# Side-chain swaps in an antibody Fv against acylphosphatase

The target was acylphosphatase from Candidatus Marinimicrobia.

Target sequence: MTDIRLRLSVQGVVQGVGFRWSTKRAADQLNLTGWVRNESDGSVTAEVEGDPGLIQSFIDELETGNRFAHVTRIDKLPVELVHDSSSFHILH

Starting Fv, numbered sequentially along each chain: VH: QVQLVQSGAEVKKPGSSVKVSCKASGGSSSNDGIGWVRQAPGQGLEWVGSVFPAADVTNYARKFQGRVTITADKSSNIAYMELTSLRFEDTAVYYCARERVRMSPSDPLPVSSSFDVWGQGTTVTVSS VL: QSALTQPPSASGSPGQSVTISCTGTYNDVGKLRPVSWYQQHAGKVPKLMIFEDSKRPSGVPDRFSGSKSGNTASLTVSGLQAEDEADYYCSSLARNFTEIVFGGGTKLTVL

Predicted starting complex, target first:
Amino acid sequence: MTDIRLRLSVQGVVQGVGFRWSTKRAADQLNLTGWVRNESDGSVTAEVEGDPGLIQSFIDELETGNRFAHVTRIDKLPVELVHDSSSFHILH
Amino acid sequence: QVQLVQSGAEVKKPGSSVKVSCKASGGSSSNDGIGWVRQAPGQGLEWVGSVFPAADVTNYARKFQGRVTITADKSSNIAYMELTSLRFEDTAVYYCARERVRMSPSDPLPVSSSFDVWGQGTTVTVSS
Amino acid sequence: QSALTQPPSASGSPGQSVTISCTGTYNDVGKLRPVSWYQQHAGKVPKLMIFEDSKRPSGVPDRFSGSKSGNTASLTVSGLQAEDEADYYCSSLARNFTEIVFGGGTKLTVL
């Protein structure tokens, strides 16, 4: 088995700082699919699908790659593969 | 047919550690996890933590964070739960259970988790 | 969500219907996530009876049904039989979806 899909909850100062756009950029650079969305409680939810090693690089980039964000925690839950062939999307 | 078989009963002193094993037999899905649920005498069910070996994800109940380590050996299909710094209130039956995570195809926000196969339980007794 | 509240006991006579509630607390603002129900006979391991609010695993009789409205899930046992006497637990993922919460349990007595 090569691909996995994770539901992520990203907590911290992560809204109003371009975080969803930096998340999409990271996913696109790593050829990962999924989505990212702001939540009403100030957190960001994402799903990401692809190679486990690339997903780890994606998570590392989320933690440190946006200089205006401050990520305090990323919670993870494995979910079913969707096999969405298009790309990574920002949801509103 | 999936079956979970746990290691035998343990008697431990306060301050010591216990490691319970859970061997899965039968087929497994890449999204299947192993959850650990305990039940103190006369009490209800309490989640301790879960491991999802294929995704290399481990989640712990906040109450146990810092004292519990849950691992899995993919080659043997054995999961382990180790609880350290044991206290009298840790006396309980510890269950492992196969964890299934589901989401709605029409609503990507709802996720759920359920335990559809349970091990026989491992009694851990903490006494002086 | 930090707690699921169940009544400590419920009872009914053979042939009747009994409903057991499971209510999420205010600290988990938003909808209660999909609920599972477990049956546990004395001295036995738990058994999954309902998942995703209302779905039954294979082998669970259709007299066990689940529903959810607002922050309250319900397990209904119709056509009550003596073997339904057991403890019943609800469970859901917390708001952060990485923690699993169980209700305190309901002891169902068949009179």
């Amino acid at each position: 088995m090569t691909d996995i899909r994770l539901r992520l909850s990203v907590q911290g100062v992560v809204q109003g700082v371009g975080f969803r756009w930096s998340t999409k950029r990271a996913a696109d650079q790593l050829n990962l699919t999924g989505w990212v969305r702001n939540e009403s409680d100030g957190s960001v939810t994402a799903e990401v699908e692809g190679d486990p090693g690339l997903i780890q690089s994606f998570i590392d980039e989320l933690e440190t790659g946006n200089r205006f964000a401050h990520v305090t925690r990323i919670d993870k839950l494995p979910v079913e593969l969707v096999h969405d062939s298009s790309s990574f999307h920002i949801l509103h | 047919q999936v079956q979970l078989v746990q290691s035998g009963a343990e008697v431990k002193k306060p301050g010591s550690s216990v490691k319970v094993s859970c061997k899965a037999s039968g087929g497994s899905s890449s999204n299947d996890g192993i959850g650990w649920v305990r039940q103190a005498p006369g009490q209800g069910l309490e989640w301790v933590g879960s491991v999802f070996p294929a995704a290399d994800v481990t989640n712990y109940a906040r109450k146990f964070q810092g004292r519990v380590t849950i691992t899995a050996d993919k080659s043997s299909n054995i999961a382990y739960m180790e609880l350290t710094s044991l206290r009298f209130e840790d006396t309980a039956v510890y269950y492992c259970a196969r964890e299934r995570v589901r989401m709605s195809p029409s609503d990507p926000l709802p996720v759920s988790s359920s335990f559809d196969v349970w091990g026989q339980g491992t009694t851990v007794t903490v006494s002086s | 969500q930090s707690a699921l509240t169940q009544p400590p006991s419920a009872s009914g006579s053979p042939g009747q219907s009994v409903t057991i509630s499971c209510t999420g607390t205010y600290n988990d603002v938003g909808k209660l996530r999909p609920v599972s129900w477990y049956q546990q006979h004395a001295g036995k391991v738990p058994k999954l009876m309902i998942f995703e609010d209302s779905k039954r695993p294979s082998g669970v009789p259709d007299r066990f049904s689940g529903s959810k409205s607002g922050n309250t899930a319900s397990l209904t046992v119709s056509g009550l039989q003596a073997e339904d006497e057991a403890d019943y637990y609800c469970s859901s993922l917390a708001r952060n979806f990485t923690e699993i919460v169980f209700g305190g349990g309901t002891k169902l007595t068949v009179l």

All structures and binding outcomes here were computed, and none was checked by experiment.

## The heavy-chain loops around target Pro78 and Val79

The first variant changed heavy Ala55 to Leu in CDR-H2, where the alanine's methyl group rested on target Pro78. It ranked far worse than the starting design, which remained the parent. No reliable pose emerged, so it is only an inference that the larger side chain found too little room.

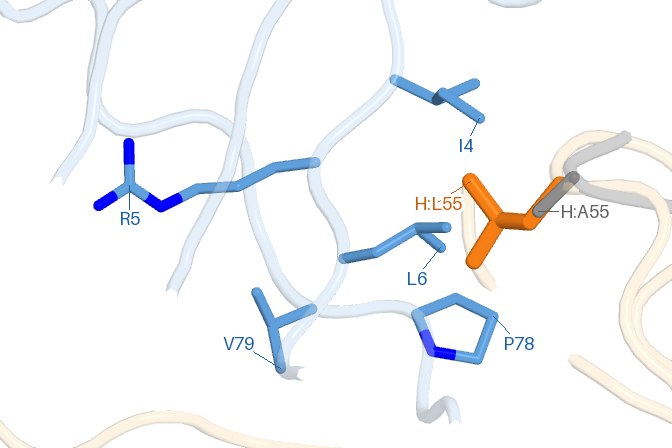
Heavy Ala55 to Leu, laid onto the parent's pose near target Ile4, Pro78 and Val79, with the old side chain gray, the new one orange and target residues blue. Only one of the repeated predictions is pictured each time, with dashes for its possible hydrogen bonds; some don't hold up in repeat predictions, and the text doesn't count them.

The next variant combined heavy Asn31 to Ser in CDR-H1 with heavy Met103 to Arg in CDR-H3. The asparagine had grazed target Val79 and Glu80, and the methionine had lain against Val79. Predicted binding improved, and this became the parent. Heavy Arg103 formed a salt bridge with target Glu47 and lay along Val79 and Val82, while heavy Ser31 and Val101 also settled against Val79. The new charge pair probably outweighed repulsion from nearby target Arg5 and Arg7, although the serine may have contributed too.

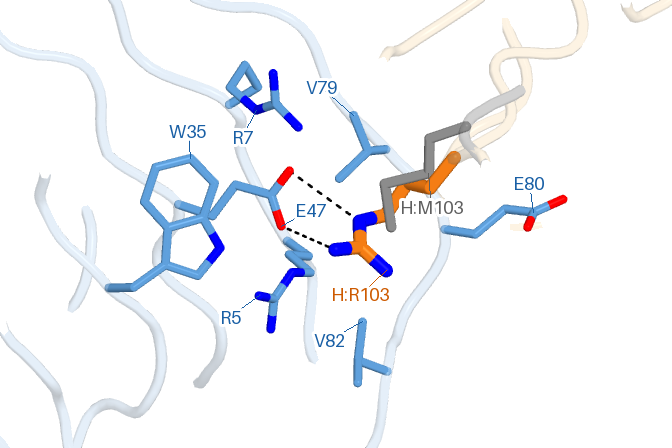
Heavy Met103 to Arg among target Arg5, Arg7, Glu47, Val79 and Val82.

## CDR-L3 and the heavy loops along the target's Asp75 strand

In CDR-L3, light Phe97 to Ser was paired with light Thr98 to Glu. The phenyl ring had covered target Arg7, Leu8, Ser9 and Leu77, and the threonine had leaned on Asp75. The variant scored below the parent and was dropped. Light Ser97 made only glancing contacts, while Glu98 lay against target Ser9, Asp75 and Leu77, with a backbone hydrogen bond to Asp75. The heavy chain also shifted, giving up contacts with target Leu77, Pro78 and Val79. Either removing the ring or placing two acids together could have been responsible.

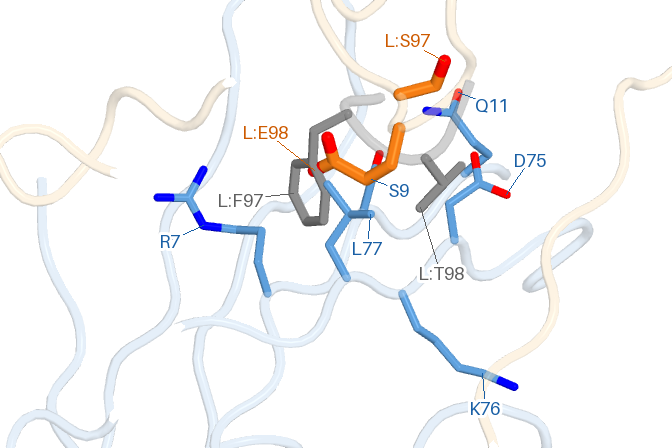
Light Phe97 to Ser and Thr98 to Glu near target Arg7, Ser9, Asp75 and Leu77, with the parent laid onto the new pose.

Heavy Ala55 to Lys came together with heavy Val101 to Phe. In the parent, the alanine touched target Ile4 and Pro78, and the CDR-H3 valine sat against Leu77 and Val79. Predicted affinity was much lower, and neither swap was kept. The Fv could not be placed with confidence. Crowding seemed plausible, since both swaps added bulk where small side chains already reached the target.

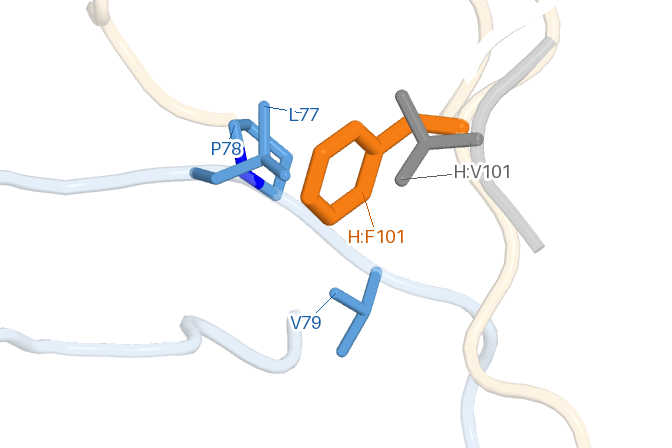
Heavy Val101 to Phe, laid onto the parent's pose beside target Leu77, Pro78 and Val79.

A single swap, light Thr98 to Ala, shortened the side chain resting on target Asp75. It was predicted to stabilize the complex and was carried forward. The alanine kept that contact, neighbouring light Asn96 gained packing and a hydrogen bond with Asp75, and heavy Val111 came against target Arg7. Removing the branched side chain may have let the loop sit more comfortably on the strand.

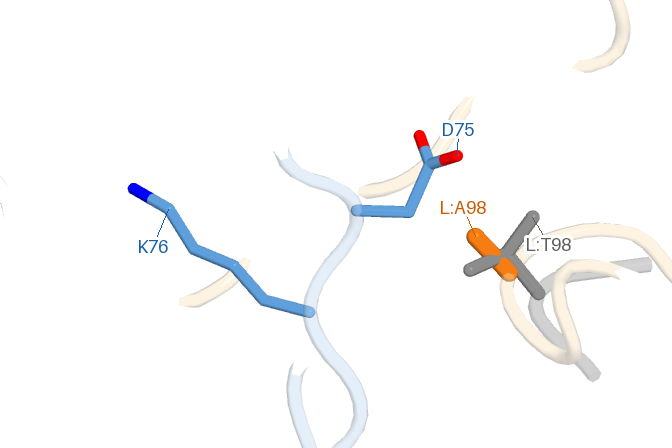
Light Thr98 to Ala beside target Asp75 and Lys76.

Light Phe97 to Tyr added a hydroxyl to the ring spanning target Arg7, Leu8, Ser9 and Leu77. Predicted binding was essentially unchanged, so the parent stayed. The tyrosine hydrogen-bonded to Arg7 and still covered Arg7 and Leu77, but no longer Leu8 or Ser9. Heavy Arg103 also came away from target Val79, and heavy Val111 from Leu77. The polar gain seems to have roughly offset the lost packing.

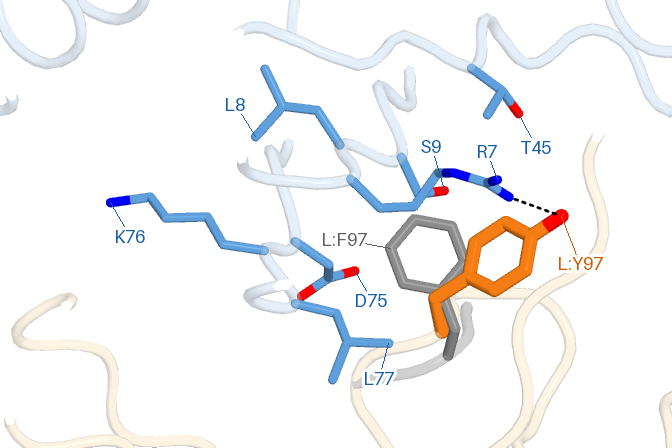
Light Phe97 to Tyr with target Arg7, Leu8, Ser9 and Leu77.

Back in CDR-H2, heavy Ala54 to Leu enlarged a residue that only brushed target Ile4. This variant ranked about level with the parent and was not adopted. The leucine made the same marginal contact, which suggested that this position, unlike heavy position 55, had room to spare and little to grip.

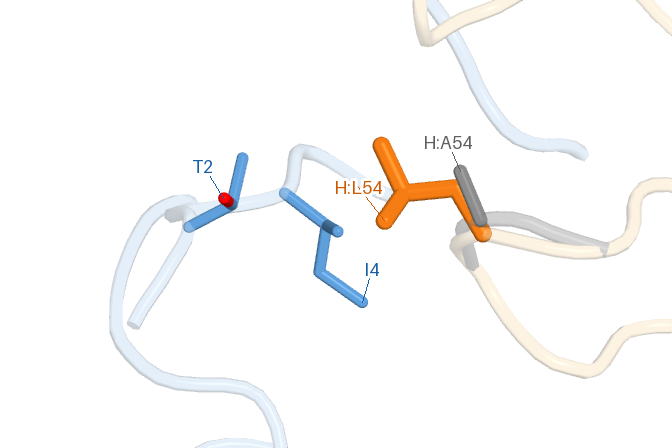
Heavy Ala54 to Leu near target Thr2 and Ile4.

## CDR-H3 and its neighbours around target Arg7 and Leu77

Light Phe97 to Tyr returned alongside heavy Pro110 to Ser and heavy Phe115 to Leu. Neither CDR-H3 residue had a persistent target contact, while the light-chain ring lay over target Arg7, Leu8, Ser9 and Leu77. The combination scored above the parent and replaced it. Light Tyr97 again hydrogen-bonded to Arg7, with the same packing losses as before. Heavy Ser110 skimmed Arg7, Leu115 stayed off the target, and heavy Leu109 gained contact with target Leu91, though heavy Arg62 drew near the like charge of target Arg73. Because the tyrosine alone had been neutral, the gain apparently needed at least one heavy-chain swap, perhaps through a change in how CDR-H3 sat.

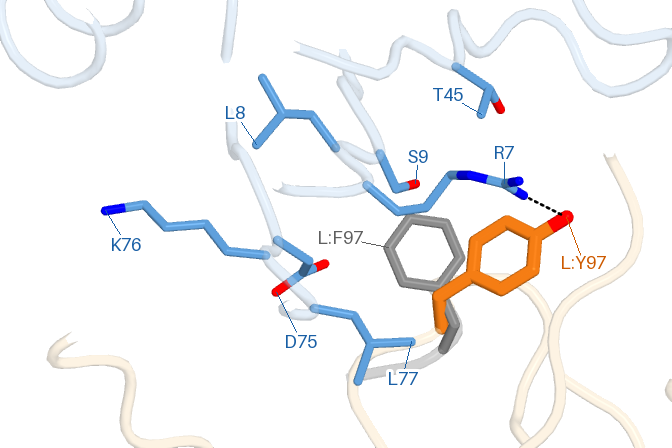
Light Phe97 to Tyr among target Arg7, Ser9, Thr45 and Leu77.

Another variant brought together heavy Ala55 to Met, heavy Val101 to Phe and light Ala98 to His. Heavy Ala55 had touched target Ile4 and Pro78, the valine Leu77 and Val79, and light Ala98 Asp75. Predicted binding was sharply reduced, and the parent stood. There was no dependable pose to inspect, but the result fitted the earlier suggestion of limited space, without showing which swap mattered most.

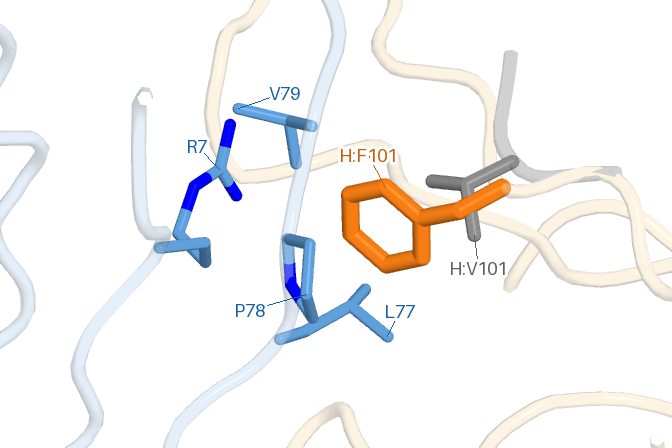
Heavy Val101 to Phe, laid onto the parent's pose near target Arg7, Leu77 and Val79.

Heavy Val111 to Thr put a hydroxyl in place of a methyl on a side chain lying against target Arg7. Predicted affinity was lower, so the valine was retained. The threonine hydrogen-bonded to Arg7, as did the backbone of heavy Pro108, which also met target Trp35. However, heavy Leu109 lost both its backbone bond to Arg7 and its contact with target Leu91. Offering the arginine a new polar partner seems to have disturbed a better arrangement.

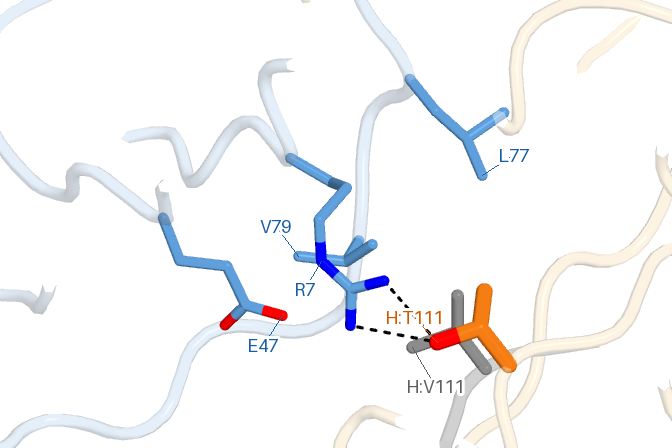
Heavy Val111 to Thr with target Arg7, Glu47, Leu77 and Val79.

## The CDR3 loops near target Asp41, Glu47 and Trp35

Heavy Pro108 to Glu was tested with light Asn96 to Tyr. The proline had scarcely reached target Arg7, whereas the asparagine hydrogen-bonded to Asp75. The pair ranked worse and was discarded. Heavy Glu108 formed no salt bridge with Arg7. Light Tyr96 lay against target Glu39 and Asp41, bonding to Ser40 and, through its backbone, to Ser9 and Gln11, while light Arg95 lost its packing on Asp41. The new contacts may not have compensated for leaving Asp75.

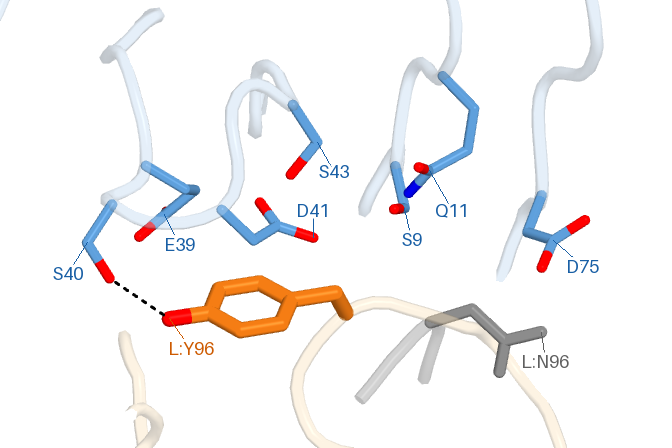
Light Asn96 to Tyr near target Ser9, Gln11, Glu39, Ser40, Asp41 and Asp75.

Next came heavy Arg103 to Trp with light Lys31 to Ser. The arginine had paired with target Glu47 and bonded to the Glu80 backbone, while the CDR-L1 lysine had no lasting contact. These swaps were predicted to destabilize the complex and were left behind. The indole lay over target Glu47, Val79, Glu80 and Val82, but offered Glu47 only a neutral hydrogen bond. Heavy Leu109 also lost its hold on target Arg7 and Trp35. Extra packing was probably a poor substitute for the salt bridge, though the light-chain swap could not be excluded.

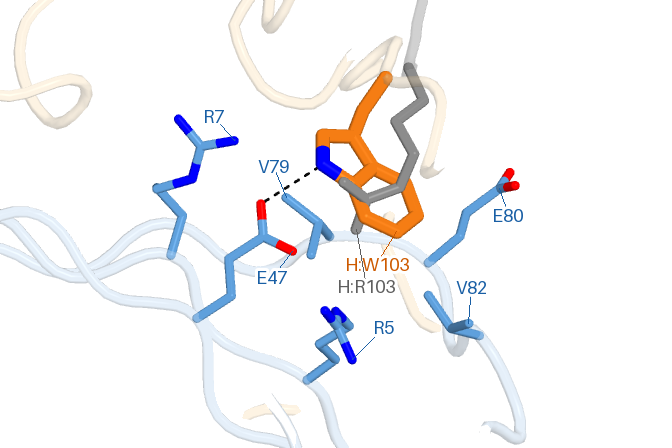
Heavy Arg103 to Trp among target Glu47, Val79, Glu80 and Val82.

Heavy Asn59 to Glu, light Arg95 to Asn and light Asn96 to Tyr were then combined. The old residues had provided, respectively, a hydrogen bond to the target Lys76 backbone, a salt bridge with Asp41 and a hydrogen bond to Asp75. Predicted binding was reduced, and the parent was kept. Heavy Glu59 preserved the backbone bond but brought negative charge close to Asp75. Light Asn95 only grazed Asp75, and Tyr96 lay on target Ser9 and Gln11 while bonding to Asp41. Together, the swaps likely matched these acidic target residues less well.

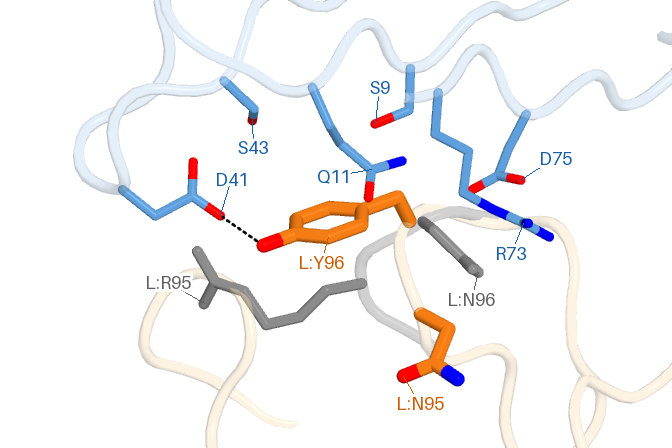
Light Asn96 to Tyr and Arg95 to Asn with target Ser9, Gln11, Asp41 and Asp75.

Heavy Pro108 to Tyr and Leu109 to Arg were joined by light Leu93 to Trp. Heavy Leu109 had rested on target Trp35 and Leu91 with its backbone bonded to Arg7, while the proline and light Leu93 merely brushed Arg7 and Leu77, respectively. The variant scored far below the parent and was set aside. Heavy Arg109 kept the backbone bond but lay against target Arg37. Heavy Tyr108 made little contact, and light Trp93 settled on Leu77. Exchanging hydrophobic packing for a like-charge encounter was a plausible cause, although contacts with target Asp41, Val79 and Glu80 were lost as well.

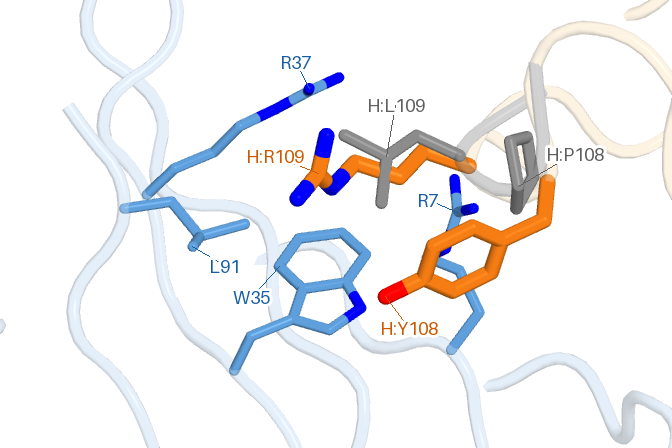
Heavy Leu109 to Arg and Pro108 to Tyr near target Arg7, Trp35, Arg37 and Leu91.

Heavy Ser30 to Trp accompanied heavy Arg103 to Tyr. The CDR-H1 serine had lightly touched target Ile4, Pro78 and Val79, and the arginine had held Glu47 and the Glu80 backbone. Predicted affinity was lower, leaving the parent in place. The tryptophan found no consistent partner, the tyrosine rested only on target Val82, and heavy Ser31 came away from Val79 and Glu80. Loss of the salt bridge again offered a likely, though not isolated, explanation.

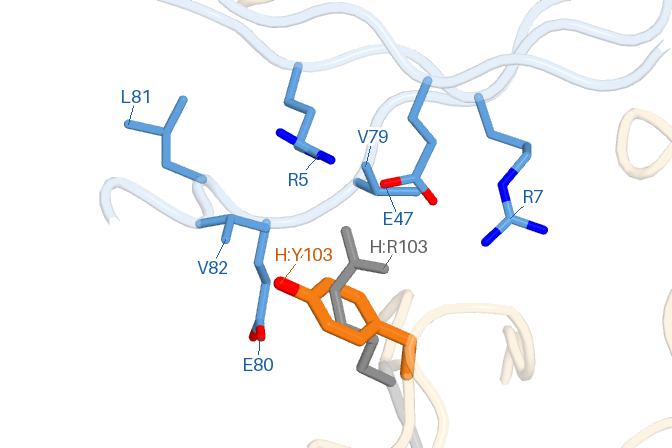
Heavy Arg103 to Tyr with target Glu47, Val79, Glu80 and Val82.

## The whole interface

The best design carried heavy Asn31 to Ser, Met103 to Arg, Pro110 to Ser and Phe115 to Leu, plus light Phe97 to Tyr and Thr98 to Ala. It ranked far better than the start, and its interface was modelled with confidence.

Final sequence: VH: QVQLVQSGAEVKKPGSSVKVSCKASGGSSSSDGIGWVRQAPGQGLEWVGSVFPAADVTNYARKFQGRVTITADKSSNIAYMELTSLRFEDTAVYYCARERVRRSPSDPLSVSSSLDVWGQGTTVTVSS VL: QSALTQPPSASGSPGQSVTISCTGTYNDVGKLRPVSWYQQHAGKVPKLMIFEDSKRPSGVPDRFSGSKSGNTASLTVSGLQAEDEADYYCSSLARNYAEIVFGGGTKLTVL

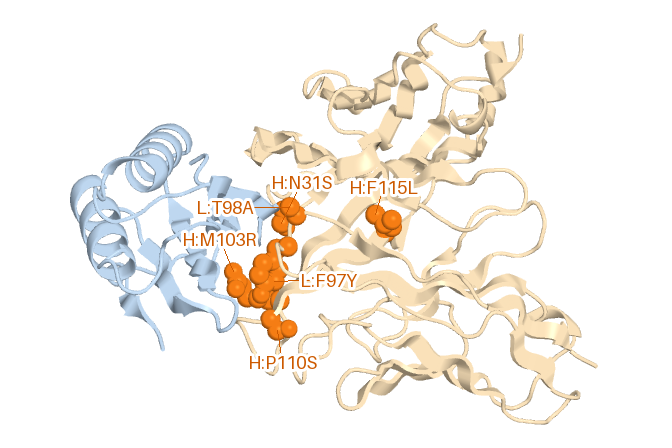
The final complex, with the target pale blue, the binder pale orange and side chains that differ from the start as orange spheres.

The predictions favored compact side chains along the target's stretch from Asp75 to Val79: alanine at heavy 55 and light 98, and valine at heavy 101. Heavy Phe52 and Val57 also packed there but were never varied. Light 97 suited an aromatic ring over target Arg7 and Leu77, while nonpolar heavy Leu109 and Val111 covered target Trp35, Leu91 and Arg7. The favored polar contacts paired heavy Arg103 with target Glu47, light Arg95 with Asp41, light Asn96 with Asp75, and heavy Asn59 with the Lys76 backbone.

Single swaps argued against bulk at heavy 55 and a hydroxyl at heavy 111. Combined swaps argued, less directly, against acids beside target Asp75, positive charge beside target Arg37, and aromatic replacements for heavy Val101, heavy Arg103 or light Asn96. A new hydrogen bond or a larger ring generally did not improve predicted binding when it displaced contacts already in place.